Researcher: The target is the PTS IIA-like nitrogen-regulatory protein PtsN from Sediminispirochaeta: MVTLCRLIGKNGICQLSKTNKSQAILELISHARQFANKPWADDFYCEVMRKELLQSTGLGKGIAVAHGTCQGIDQVYVALGISQEGIEYDAIDSQPVHLLFLVANPPETQLEYLSALSTLVRLLRNDSFREKIMHCVTAEQVYLLFKQRGCTIPIRT

The starting design is a 91-residue minibinder: RRKLSKEFLEAIGEILREVLRERLEGVDSPEEIEEVVKRAKGQILEEALAVLILDFPEFAPRGFEDWTDEEYEEVERELEKVVEEAKKARQ

Computed backbone of the complex, before any changes:
């Protein structure tokens, strides 16, 4: 069992300055410590962008959850990018994205990947929680919100 | 008599098979399959909804909104079909 905030970590929450979709995704990959300097980071970016060309992961209400499966990854990783200005993401409600999540996982579907996605979607469906995140000004504030929720994700043993 | 598109039902069936795959590893009897599914039904449906929203957003055009009661009923019927397939494979 691991908490969602532990998967993200303090160094996985970044302020984003790019407003272009692909540039913002790359900015987040390059600055989130769990993604930066990984041998799979370039492959992850390519996989995410391949999926985005088929279908935007901008789910509406200022949220996007870009995701991809990578060879060589050893666990699920999650990062969050916060955009005060907003990212032109082609979201399903045609609004800018302000919270960009990345989810990277090993090949093949696994319970922890599915649990991470479902936990994330469940939290982000909560209007109060989304509003609290969007009013945060620092990564530490956002990290504490996730820590206070204490959502656990089963890790295979 | 509510119906979802054939494309939606095919997508949700594949999602449900994927969600169930690891849960049913090492589960060798129809009775055990029923018990595993009964115990985890809520989690299975939440995971399937998340996969639908993230990987098949054309079938979730409102993004984060939950399934309607009619959609839940159809998805539960699809789950029953997938469970019966798994039970037959082990007979």
């Amino acid at each position: 069992m691991v908490t969602l905030c532990r998967l993200i970590g303090k160094n996985g929450i970044c302020q984003l300055s790019k407003t272009n979709k692909s540039q913002a995704i790359l900015e987040l990959i390059s600055h989130a410590r769990q993604f930066a300097n990984k041998p799979w980071a370039d492959d992850f970016y390519c996989e995410v962008m391949r999926k985005e060309l088929l279908q935007s992961t901008g789910l509406g209400k200022g949220i996007a959850v870009a995701h991809g499966t990578c060879q060589g990854i050893d666990q699920v990783y999650v990062a969050l990018g916060i955009s005060q200005e907003g990212i032109e993401y082609d979201a399903i409600d045609s609004q800018p994205v302000h919270l960009l999540f990345l989810v990277a996982n090993p090949p093949e579907t696994q319970l922890e990947y599915l649990s991470a996605l479902s936990t994330l979607v469940r939290l982000l469906r909560n209007d109060s929680f989304r509003e609290k995140i969007m009013h945060c000004v620092t990564a530490e504030q956002v990290y504490l919100l996730f820590k206070q929720r204490g959502c656990t994700i089963p890790i295979r043993t | 008599r509510r119906k979802l598109s054939k494309e939606f039902l095919e997508a949700i069936g594949e999602i449900l098979r994927e969600v169930l795959r690891e849960r049913l590893e090492g589960v060798d009897s129809p009775e055990e399959i029923e018990e595993v599914v009964k115990r985890a039904k809520g989690q299975i449906l939440e995971e399937a909804l998340a996969v639908l929203i993230l990987d098949f957003p054309e079938f979730a055009p409102r993004g984060f909104e939950d399934w309607t009661d009619e959609e839940y009923e159809e998805v539960e019927r699809e789950l029953e079909k997938v469970v019966e397939e798994a039970k037959k494979a082990r007979q």

Where do they meet?

Modeller: The binder's second helix lays Ala50 and Leu54 on a largely hydrophobic target patch that includes Leu117 and Val121. Its first helix meets target Leu111 and Leu114, and its third sits between target Leu59 and Arg125. All structures and outcomes here are computed predictions, not laboratory measurements.

Researcher: Characterise the binding outcome of E46G.

Modeller: Impaired binding is predicted, so Glu46 stays. From the second helix it forms a salt bridge with target Arg122, whereas the glycine design cannot be placed reliably. Losing the charge and loosening the helix may both contribute.

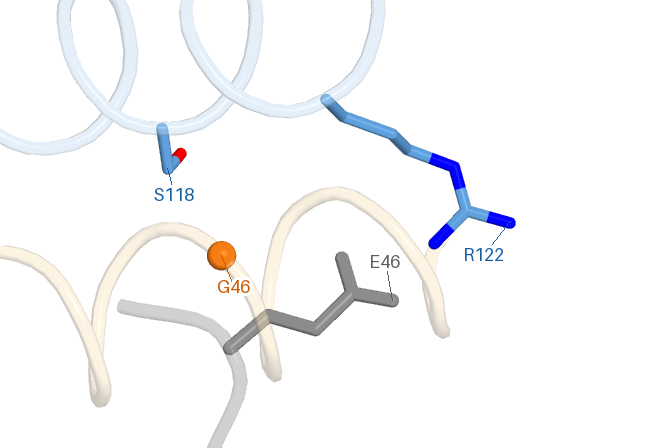
E46G beside target Ser118 and Arg122, with the old residue gray, the new one orange and the target's residues blue. In every panel, a dashed line is a polar contact in that particular model; the text goes by what most predictions agree on, which may be fewer bonds.

Researcher: Is F56I harmful or helpful?

Modeller: Harmful, by prediction, so it is dropped. Binder Phe56 lies in a loop with no consistent target contact, yet isoleucine leaves the docking uncertain. The contacts do not explain this.

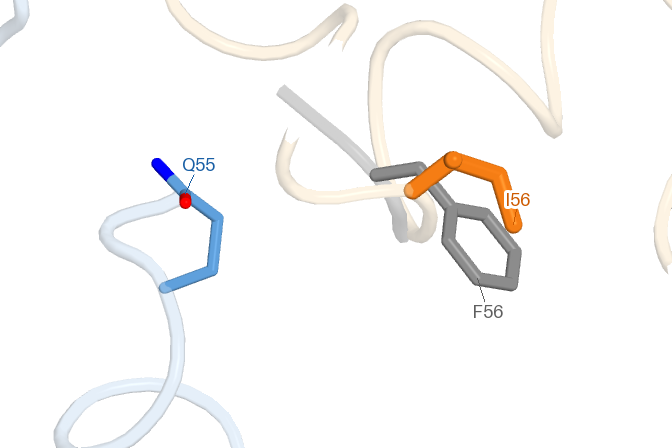
F56I, shown with target Gln55.

Researcher: F64W: keep or toss?

Modeller: Keep; predicted binding improves, and this becomes the working design. Phe64, in the third helix, rests against target Leu59, Ile63, Val121, Leu124 and Arg125. Tryptophan retains that packing, adds target Gly60 and Val65, and trades a backbone hydrogen bond to Arg125 for bonds to the backbone of Leu59 and Gly60. A larger ring with an NH donor seems to suit this hydrophobic site edged by a loop.

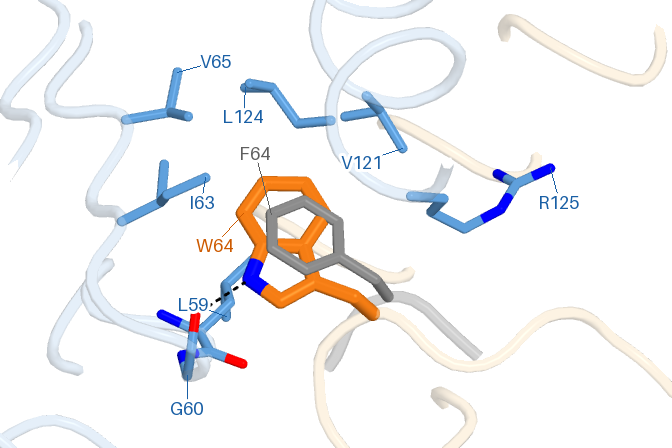
F64W among target Leu59, Gly60, Val121 and Arg125.

Researcher: Is the W64N design expected to keep, gain or lose binding?

Modeller: It is expected to lose binding, so Trp64 stays. The ring's packing and hydrogen bonds give way to an uncertain arrangement. Asparagine can also donate hydrogen bonds, but probably lacks the necessary hydrophobic bulk.

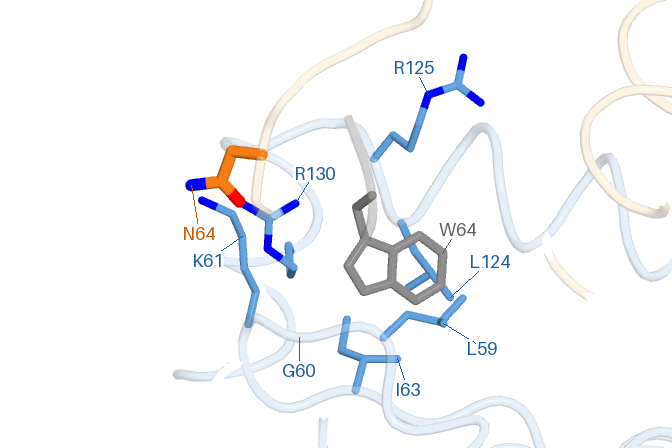
W64N laid onto the earlier pose, with target Leu59, Gly60 and Leu124.

Researcher: Were the binder to carry E65R, how would it fare?

Modeller: Far worse than the working design, according to the prediction. Glu65, in a binder loop, only grazes target Arg125, and with arginine no dependable binding position emerges. Repulsion between the positive charges is a plausible cause.

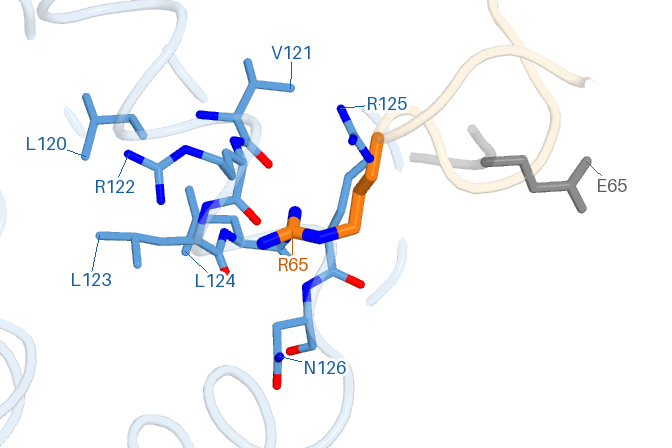
E65R laid onto the earlier pose, with target Arg122, Arg125 and Asn126.

Researcher: What is the binding outcome of G63I?

Modeller: Improved binding is predicted, and the working design takes it on. Gly63, in the third helix, only brushes target Leu59 and Ile92. Isoleucine lies against target Val121 and Arg125, and its backbone hydrogen-bonds to Arg125. Elsewhere, binder Glu18 gains a hydrogen bond to target Thr109, and binder Pro61 meets target Ile92. Binder Glu22 loses its bond to target Leu111, while Trp64 gives up its bond to target Gly60 and its contact with Val121. The new hydrophobic packing may help outweigh those losses.

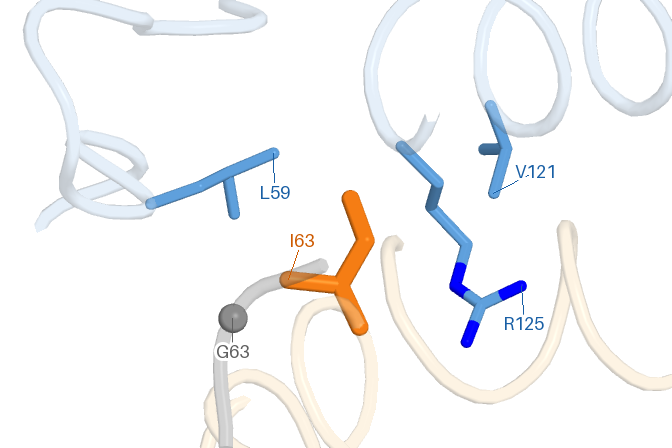
G63I with the old binder laid onto the new pose, beside target Leu59, Val121 and Arg125.

Researcher: Does A50I help or harm?

Modeller: It harms predicted binding greatly, so alanine stays. Ala50, in the second helix, fits against target Leu117, Ser118 and Val121, while the isoleucine design finds no reliable fit. There is probably too little room for a larger side chain.

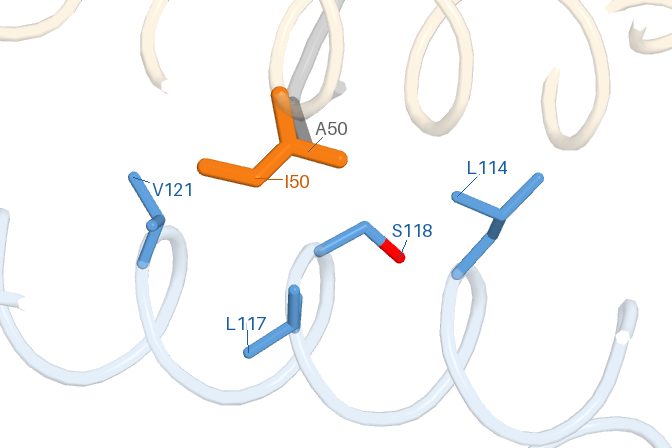
A50I facing target Leu114, Leu117, Ser118 and Val121.

Researcher: Keep or toss I63Q?

Modeller: Toss; modelled binding worsens sharply. Binder Ile63 covers target Val121 and Arg125, but with glutamine the whole placement becomes doubtful. A polar amide is presumably a poor partner for valine and the hydrocarbon stretch of arginine.

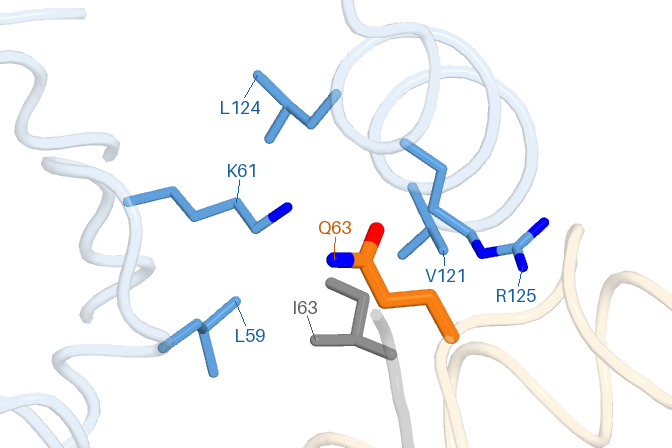
I63Q laid onto the earlier pose, with target Val121, Leu124 and Arg125.

Researcher: Should A50H keep, gain or lose binding?

Modeller: A large loss is predicted, so it is rejected. Histidine hydrogen-bonds to target Ser118, still meets Val121 and reaches Arg122, but loses alanine's contact with Leu117. Binder Val51 also picks up target Leu114. As with isoleucine, bulk may keep the helix from seating closely, and the added contacts apparently cannot compensate.

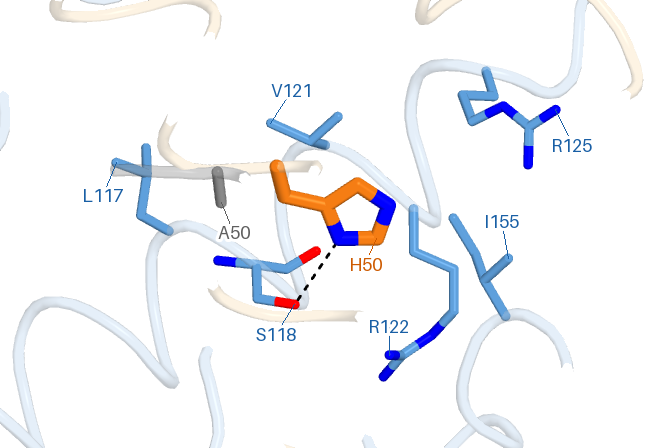
A50H facing target Leu117, Ser118, Val121 and Arg122.

Researcher: How would a binder carrying E65Q compare with the working design?

Modeller: About level in predicted binding, so Glu65 remains. Both side chains only skim target Arg125. The negative charge therefore looks dispensable, and the trouble with arginine more likely comes from its positive charge or size.

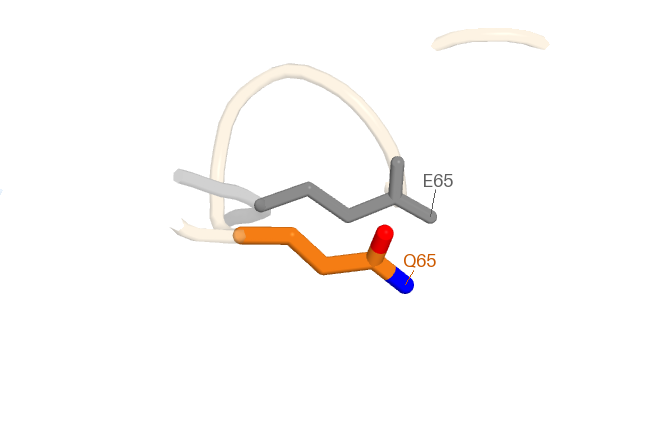
E65Q, with no target residue close enough to be drawn.

Researcher: Characterise the effect of E22A on binding.

Modeller: Computed binding improves, and the replacement joins the working design. Glu22, in the first helix, leans on target Thr109 and Leu111, whereas alanine makes only faint contact with those and Leu114. Less contact does not itself explain a gain, but removing a charge from beside a leucine may lower the cost of shedding water.

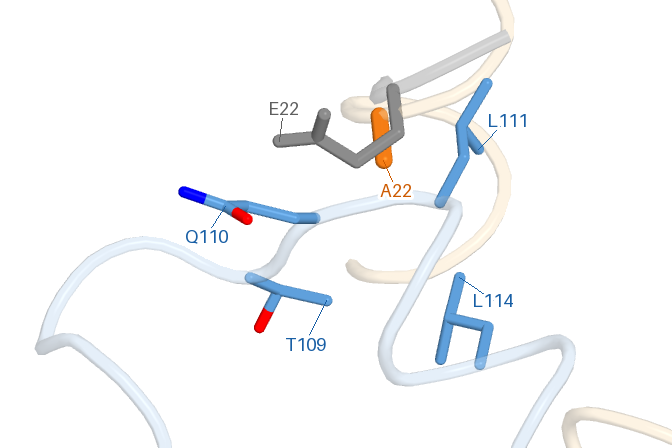
E22A near target Thr109, Leu111 and Leu114.

Researcher: Is R23Y harmful or helpful?

Modeller: Helpful in the prediction, so it is carried forward. Both side chains reach from the first helix to target Leu111, and an aromatic ring may cover that leucine better than charged arginine does. The gain comes even though binder Ile63 stops packing against target Arg125.

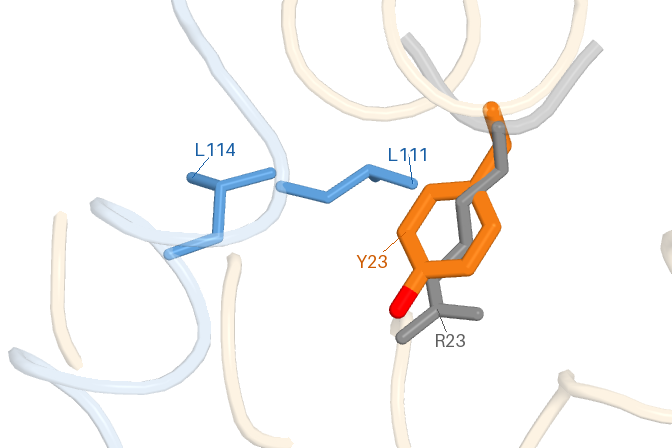
R23Y near target Leu111 and Leu114.

Researcher: W64L: keep or toss?

Modeller: Toss; predicted binding is far worse. In the working design, Trp64 hydrogen-bonds to the backbone of target Leu59 and nestles against Leu59, Gly60, Lys61 and Arg130. Leucine meets only target Arg125. Hydrophobicity alone seems insufficient without the ring's reach and donor group.

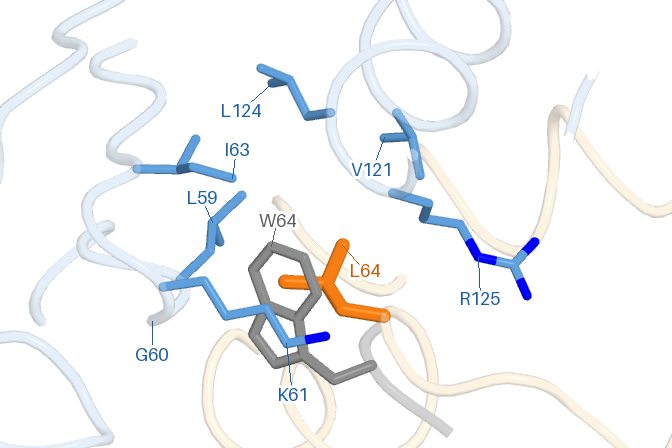
W64L among target Leu59, Gly60, Lys61 and Arg125.

Researcher: Is A40E expected to keep, gain or lose binding?

Modeller: It is expected to keep about the same binding, and Ala40 stays. Neither residue at this second-helix position makes lasting contact with the target. Binder Ile63 regains its packing against target Arg125, without evident benefit.

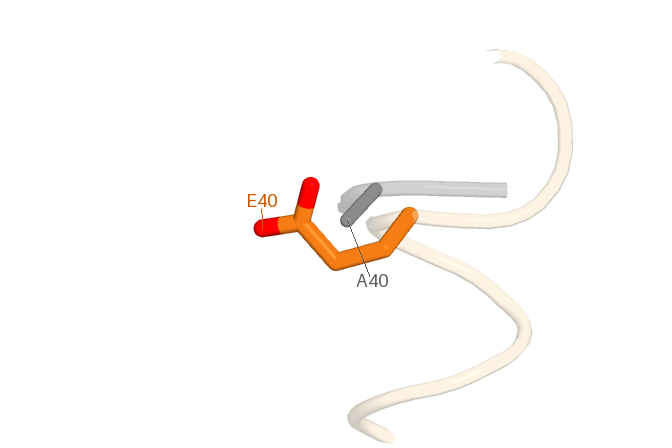
A40E, with no target residue near enough to be shown.

Researcher: Were the binder to carry E47L, how would it fare?

Modeller: Far worse than the working design in predicted binding, so it is discarded. Glu47, in the second helix, touches target Leu114 and Ser118. Leucine keeps only Leu114, and binder Asp66 loses its salt bridge to target Arg125. Glutamate may suit this boundary because it has both a hydrocarbon stem and a polar tip.

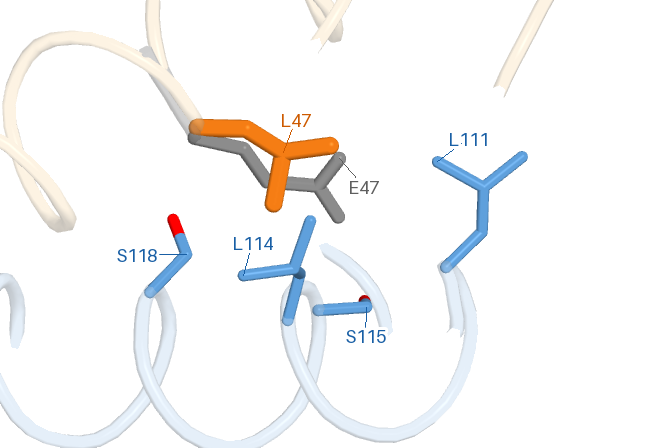
E47L near target Leu114, Ser115 and Ser118.

Researcher: Which design is best overall?

Modeller: The one combining F64W, G63I, E22A and R23Y, which has a confidently modelled interface and is predicted to bind far better than the start: RRKLSKEFLEAIGEILREVLRAYLEGVDSPEEIEEVVKRAKGQILEEALAVLILDFPEFAPRIWEDWTDEEYEEVERELEKVVEEAKKARQ

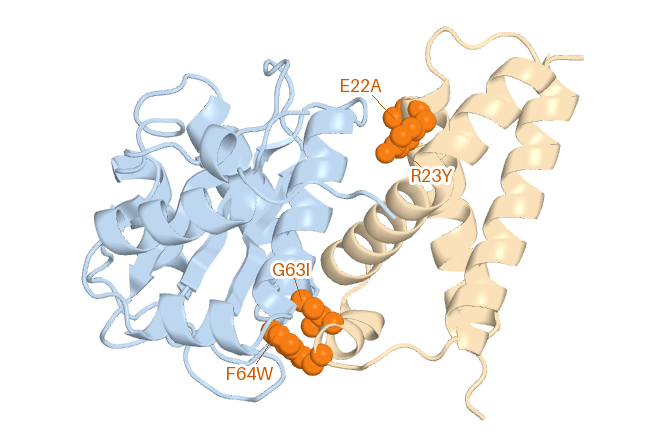
The final complex, with the target pale blue, the binder pale orange and the side chains that differ from the start as orange spheres.

Researcher: What does this target want from a binder?

Modeller: The predictions favor a closely fitted hydrophobic centre: small Ala50 against target Leu117, Ser118 and Val121, nonpolar Ile63 on target Val121, and the large ring of Trp64 along the target's Leu59 loop. Binder Val19 and Leu54 add packing, though their replacement is untested. Near target Leu111, the preference is for a small uncharged residue at binder position 22 and an aromatic one at 23.

Around that centre, they favor keeping binder Glu46 paired with target Arg122 and binder Glu47 beside target Ser118, while binder Asp66 supplies a further salt bridge to target Arg125. They disfavor bulk at binder position 50, glutamine at 63, smaller side chains at 64, arginine at 65 and leucine at 47. Isoleucine at 56 is also best avoided, even though Phe56 has no steady partner on the target.